The starting design is an antibody Fv set against a DUF2922 domain-containing protein from Bacillaceae, with VH covering a helix, a strand and a loop of the target and VL at the rim. The structures and binding outcomes described here all come from computation, not measurement.

Target sequence: MEKTVELQFLDELGKTVRISISEPKDQLTEAEIFTVMDSILTADVFFGSGGRLVAKKGARIVEKNTVDYEAS

Starting design, numbered sequentially along each chain: VH: QVQLQQPGAELVKPGTSMKLSCKASGYTSNLYLFHWVKQRPGQGLEWIGMILLDNGNTKYNENFKSKATLTVDKSSSTAYMQFSSLTSEDSAVYYCVREDLLDVFGPLAFDYWGQGTTLTVSS VL: DIVLTQSPASLAVSLGQRATISCRASESDNITGIDFLHWYQQKPGQPPKLLIFRVSNLASGIPVRFSGSGSRTDFTLTINPVEADDVATYYCHQPLRRLNTFGSGTKLEIK

Predicted structure:
């Protein structure tokens, strides 16, 4: 199972910027996710195509299950 | 276990350009920041700037913008600070420091410091 | 500019007594009710070590005789009881807007 947290921000032009975190720890809370996002905004070293990140838009957790079948 | 490896000492002449290194060992992330901090003998701590390992974006203390240039080599997890032209005022210990913005249970602070490089600029 | 003012500049305390170190910030660094003020301990010849983060949270491996308190612009580091191993310089740090200001330092000695 692959687990990804997608952090969604708005840049200066209002475009959505996504930063993905692979293999996060289990049991991430909403508060923890938004704390990371605030730290990213404060760091001010992340950019989108429309400029600097200015706001949090949201976050989602994406889980992917893969089952492989081998012919031999 | 996080460790930051810095050379112990460098002795250089004034007017020389110099590049200090800091190699991270152990886990790094796409939210991993390197910071650099200056401390003159018997003096306090001055933040120089920071750089994101993942993309090389930087932020500087305004007082150091003309003195220092920060870069990274992502493949080796190594940060560098290059001095433009050294004077005796640059003689100090230079610490490399980690901040990992991903560690939401962590301190969101300067939690791991290198041992520092003692730079002596002397004729 | 942002300034962190520490007092006293130096402090001599008997073993077993309480030491109190003050840090006053020229601006508050508060995000959603959380103040961002950190404390570091630096022993001679060593790099600084994170002691307390975000006012009152004890860093890993730090003894409980260290504690922090305060809010907004006024913060306190307390060492109780003081032990010989606590001889060091203590710095406060405020990462406000990633301008990263350190206090001037407080040197603790045993008398």

In CDR-H1, VH L31 lies against target I21, I40 and F46, while VH N30 hydrogen-bonds to the target's S20 backbone. CDR-H2 covers the target loop from D44 to F47, where VH K59 forms a salt bridge with D44. CDR-H3 runs along the helix from target E32 to I40, and VL R98 rests on target A43.

The first candidate, VH L33W, gives a predicted loss of affinity. This CDR-H1 leucine only grazes target V45, and with tryptophan the complex cannot be placed reliably. There may be too little room for an indole.

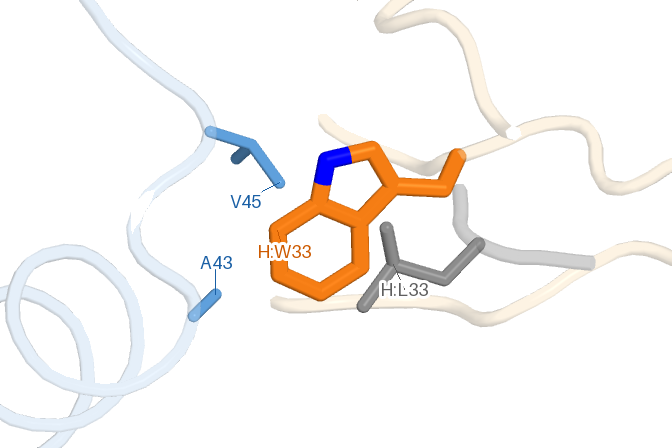
VH L33W beside target A43 and V45, with the old side chain gray, the new one orange and target residues blue. Only one of the repeated predictions is pictured each time, with dashes for its possible hydrogen bonds; the description keeps to bonds found in a majority of the models.

After VH L52Y, VH N55W and VL R98F, the Fv is predicted to hold the target more loosely than the baseline does. The old residues meet target V45, F46 and A43. Three aromatics could crowd that stretch, but no dependable pose emerges and none can be blamed individually.

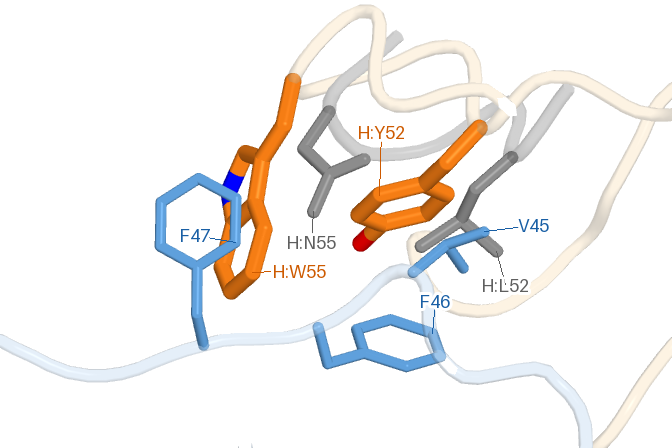
VH N55W and L52Y with target V45, F46 and F47.

The candidate with VH L102I, F105Y and L108F is a weaker predicted binder than the baseline. These CDR-H3 positions originally touch target I21, reach K25 and E32, and skim T35 and S39, respectively. The new arrangement is uncertain, leaving the cause open.

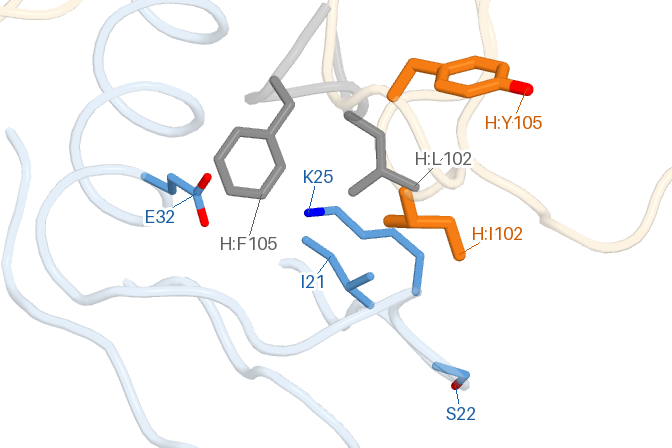
VH L102I and F105Y with target I21, S22, K25 and E32.

VH L33Q is expected to disfavor complex formation, and yields no trustworthy pose. Since both tryptophan and the polar glutamine fall short, the spot near target V45 probably prefers a modest aliphatic side chain.

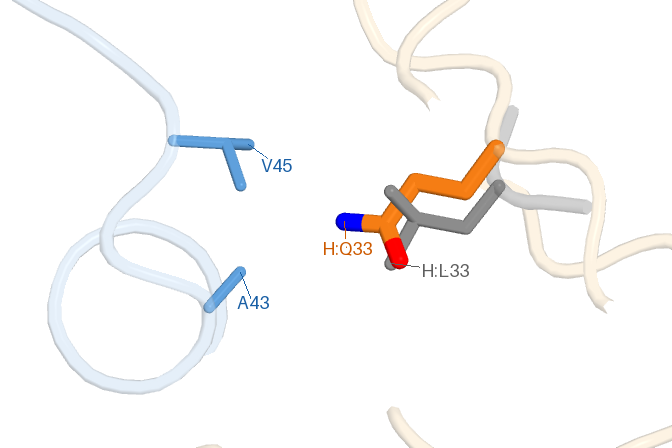
VH L33Q near target A43 and V45.

Together, VH L31E, VH L52F and VL R97Y seem to hurt predicted binding. The pose is unresolved, but a carboxylate would be costly to bury among target I21, I40 and F46, where VH L31 sits. The aromatics, replacing residues by target V45, F46 and T42, may also contribute.

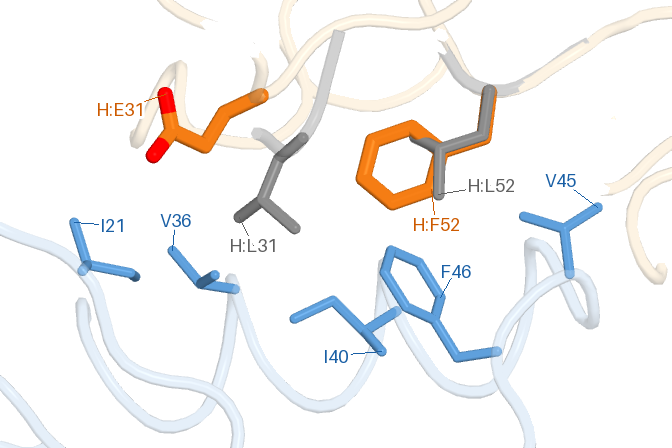
VH L31E and L52F, overlaid on the earlier design's pose, with target I21, V36, I40, V45 and F46.

Combining VH L52A, VH F105I and VL F36W gives a predicted gain in affinity. VH A52 touches target V45 and F46 more lightly than leucine does, and VH I105 lacks the phenylalanine's steady contacts with target K25 and E32. VL W36 brushes target S39, where its predecessor has no lasting contact. These contacts hardly explain the gain, and credit cannot be divided. All three replacements enter the baseline.

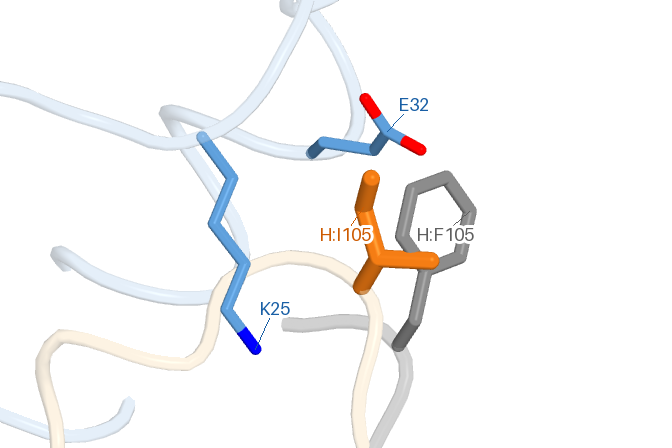
VH F105I with target K25 and E32.

After VH S29L, the modelled hold on the target is much looser than the baseline's. The serine makes no persistent target contact, and the candidate has no reliable pose. A larger residue might distort CDR-H1, though the contacts cannot tell us.

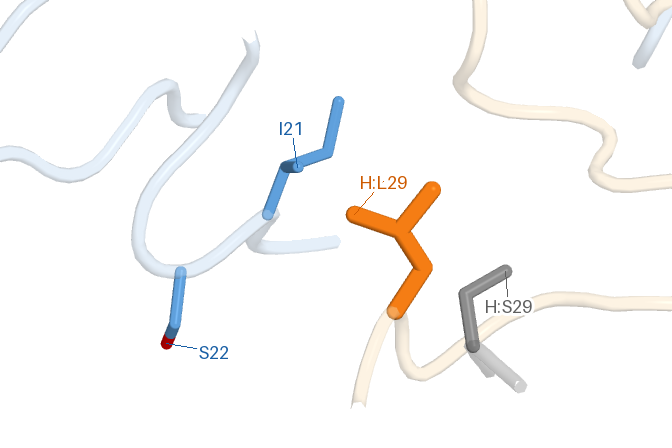
VH S29L near target I21 and S22.

With VH N57K, VH L102I and VL R98K, the Fv is a much weaker predicted binder. In the baseline, VH N57 and VL R98 hydrogen-bond to the backbone of target V45 and S39, respectively, and VH L102 meets target I21. Lysine may reproduce neither bond's geometry, but without a settled pose that remains a guess.

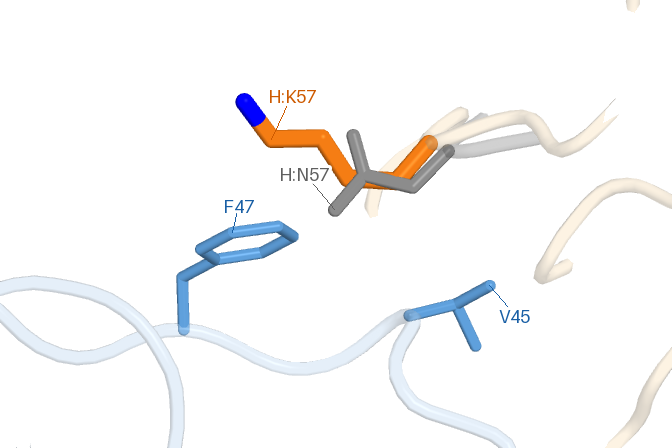
VH N57K with target V45 and F47.

VL T32S is expected to strongly disfavor complex formation. This CDR-L1 threonine has only a glancing contact with target D38, and the serine version cannot be positioned with confidence. The contacts do not account for so large a cost from one methyl group.

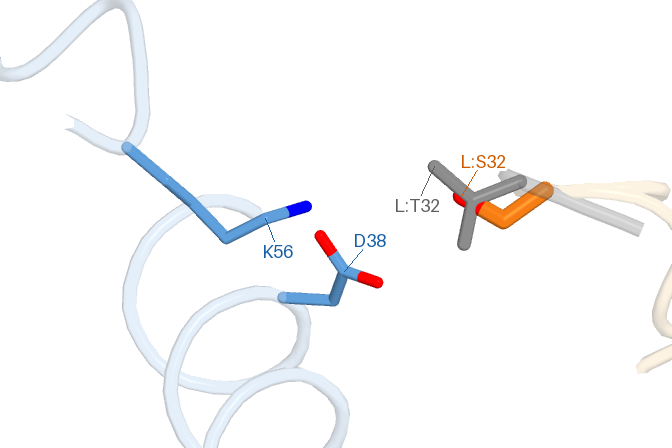
VL T32S with target D38 and K56.

VH L102A seems to help predicted binding greatly. Alanine keeps the contact with target I21, while VH L31 now reaches target I19, and VH L33 and A52 settle against target F46. My reading is that the shorter side chain lets neighboring loops seat more closely on the hydrophobic patch. This candidate becomes the baseline.

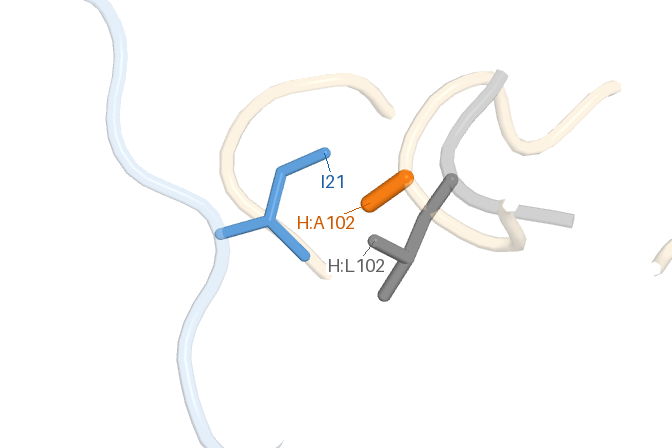
VH L102A beside target I21.

The set VH N30H, L31R and E99P gives a large predicted loss of affinity. It replaces the hydrogen-bond partner of target S20, the leucine against target I19, I40 and F46, and a glutamate skimming target S39. No clear pose results; charge in the hydrophobic patch or proline constraining CDR-H3 could each be responsible.

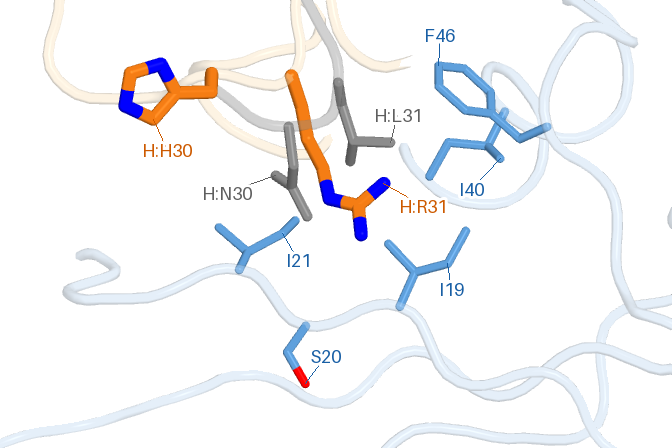
VH L31R and N30H, overlaid on the earlier design's pose, with target I19, S20, I21, I40 and F46.

After VH K59Y, the Fv is predicted to grip far more loosely than the baseline. The salt bridge to target D44 disappears, and the uncharged tyrosine finds no steady partner. VL T32 also loses its hydrogen bond to target D38, and VH L108 slides from target T35 and V36 to S39. The charge pair probably helps keep the interface in register.

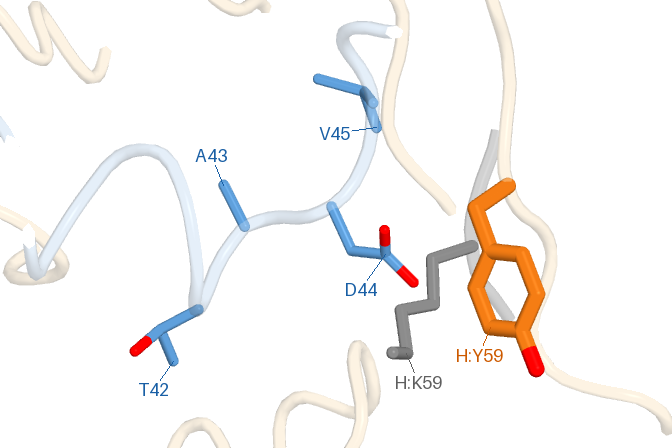
VH K59Y with target T42, A43, D44 and V45.

The VH V104T candidate is a far weaker predicted binder. Valine nestles among target I21, L28, E32 and V36, whereas threonine retains only E32, and VL R98 loses its hydrogen bond to target S39. The two side chains are nearly the same shape, so the likely problem is a hydroxyl in a mostly nonpolar pocket.

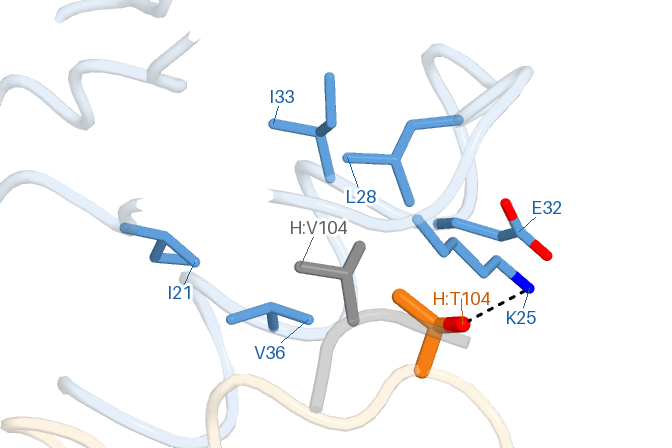
VH V104T with target I21, K25, L28, E32, I33 and V36.

VH N30Y, L31Q and L101H together are expected to weigh heavily against complex formation. Besides changing the residue bonded to target S20, they put polar groups in place of both leucines that cover target I40. That plausibly spoils the hydrophobic center, although the pose is too uncertain to confirm it.

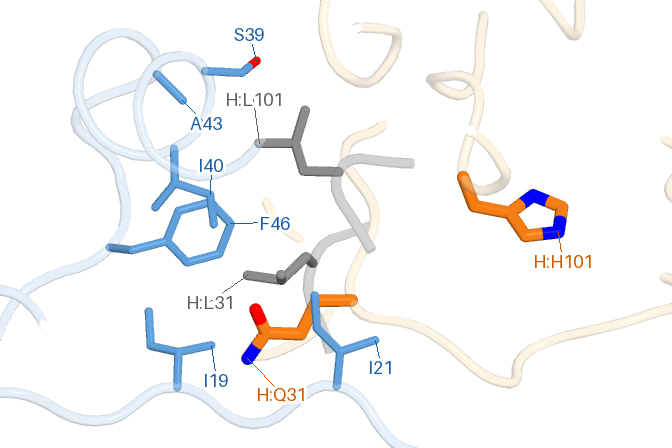
VH L101H and L31Q, overlaid on the earlier design's pose, with target I19, I21, S39, I40, A43 and F46.

VH L31F seems to hurt predicted binding badly. The ring keeps target I19, I40 and F46 and even adds I21, but VH L33 and A52 come off target F46, and the hydrogen bond from VL R98 to target S39 breaks. Phenylalanine appears to improve its own reach by displacing its neighbors.

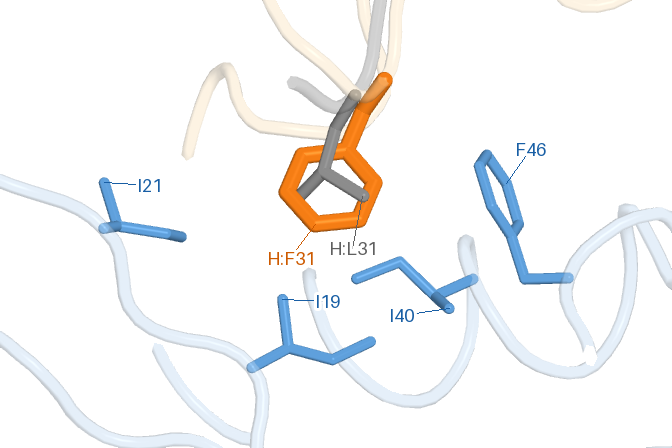
VH L31F among target I19, I21, I40 and F46.

VL R54S brings a predicted drop in affinity. The CDR-L2 arginine lies against target T35, which serine does not reach. CDR-H3 rearranges too: VH P107 takes up target T35, VH V104 leaves target L28 and VH I105 leaves target K25. The long side chain may help brace this edge.

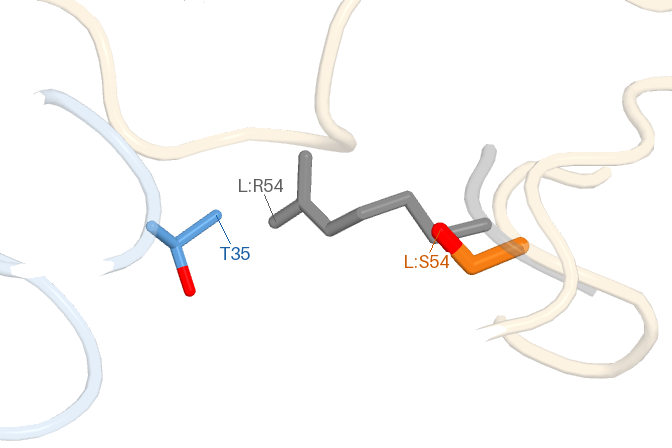
VL R54S beside target T35.

After VH L108T, the predicted hold is looser than the baseline's. Leucine covers target T35 and V36, while the shorter, more polar threonine only brushes S39. VL R98 picks up target T42, but the VH K59 salt bridge is lost, suggesting that poorer packing on the helix is felt across the interface.

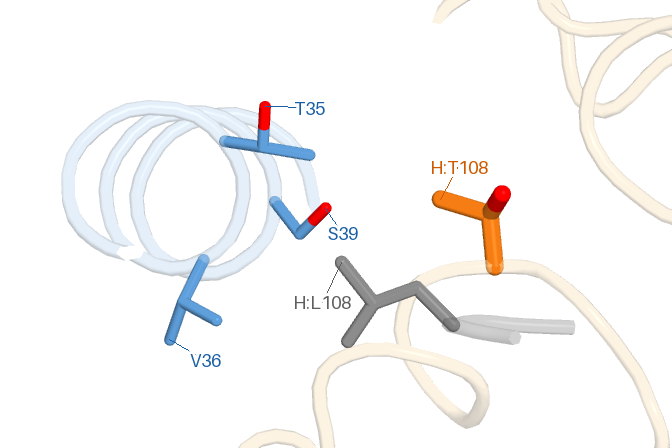
VH L108T with target T35, V36 and S39.

The candidate with VH L31I, VL R54I and VL R98D is a much weaker predicted binder. VH I31 keeps target F46 but gives up I19 and I40. VL I54 drops target T35, and VL D98 loses both the hydrogen bond to target S39 and the contact with A43. Any of these losses could matter, and aspartate may also be unwelcome near the target's acidic residues.

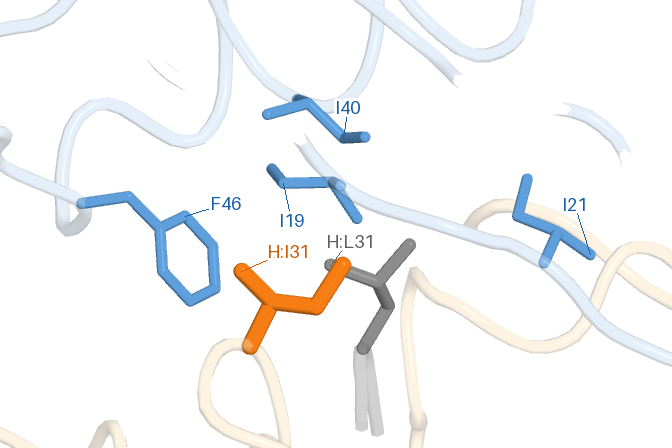
VH L31I with target I19, I21, I40 and F46.

The best design overall carries VH L52A, L102A and F105I with VL F36W. Its predicted binding is far better than the starting design's, and its interface is modelled with confidence. In that model VH I105 touches target K25, and VL W36 lies against target T35.

Final design: VH: QVQLQQPGAELVKPGTSMKLSCKASGYTSNLYLFHWVKQRPGQGLEWIGMIALDNGNTKYNENFKSKATLTVDKSSSTAYMQFSSLTSEDSAVYYCVREDLADVIGPLAFDYWGQGTTLTVSS VL: DIVLTQSPASLAVSLGQRATISCRASESDNITGIDWLHWYQQKPGQPPKLLIFRVSNLASGIPVRFSGSGSRTDFTLTINPVEADDVATYYCHQPLRRLNTFGSGTKLEIK

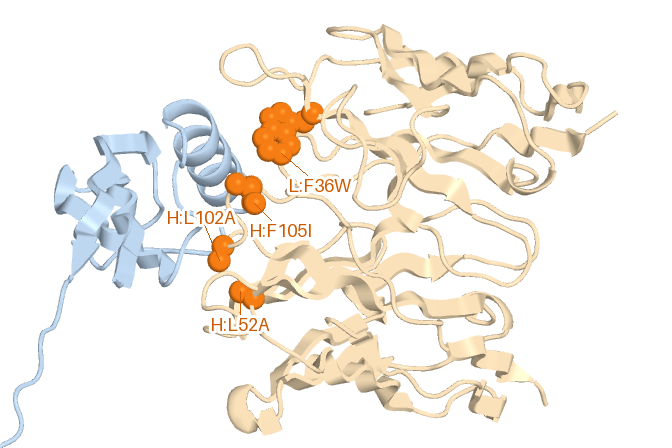
The whole final complex, with the target pale blue, the binder pale orange and side chains that differ from the start as orange spheres.

For this target, the predictions favor closely fitted aliphatic side chains. That means leucine at VH 31 and 33 over the patch formed by target I19, I40 and F46, alanine at VH 102 against target I21, valine at VH 104 by target L28 and V36, and leucine at VH 108 on the helix. VH L101 also covers target I40, though it was never changed alone, and VH A52, VH I105 and VL W36 are supported only as a group.

Around that core, the predictions favor lysine at VH 59 for target D44, threonine at VL 32 by target D38, arginine at VL 54 against target T35, and keeping serine at VH 29. The modelled interface also retains hydrogen bonds from VH N30, VH N55, VH N57 and VL R98, whose separate contributions are untested. What the predictions disfavor is aromatic bulk at VH 31 or 33, polar groups in the hydrophobic contacts, and giving up the salt bridge.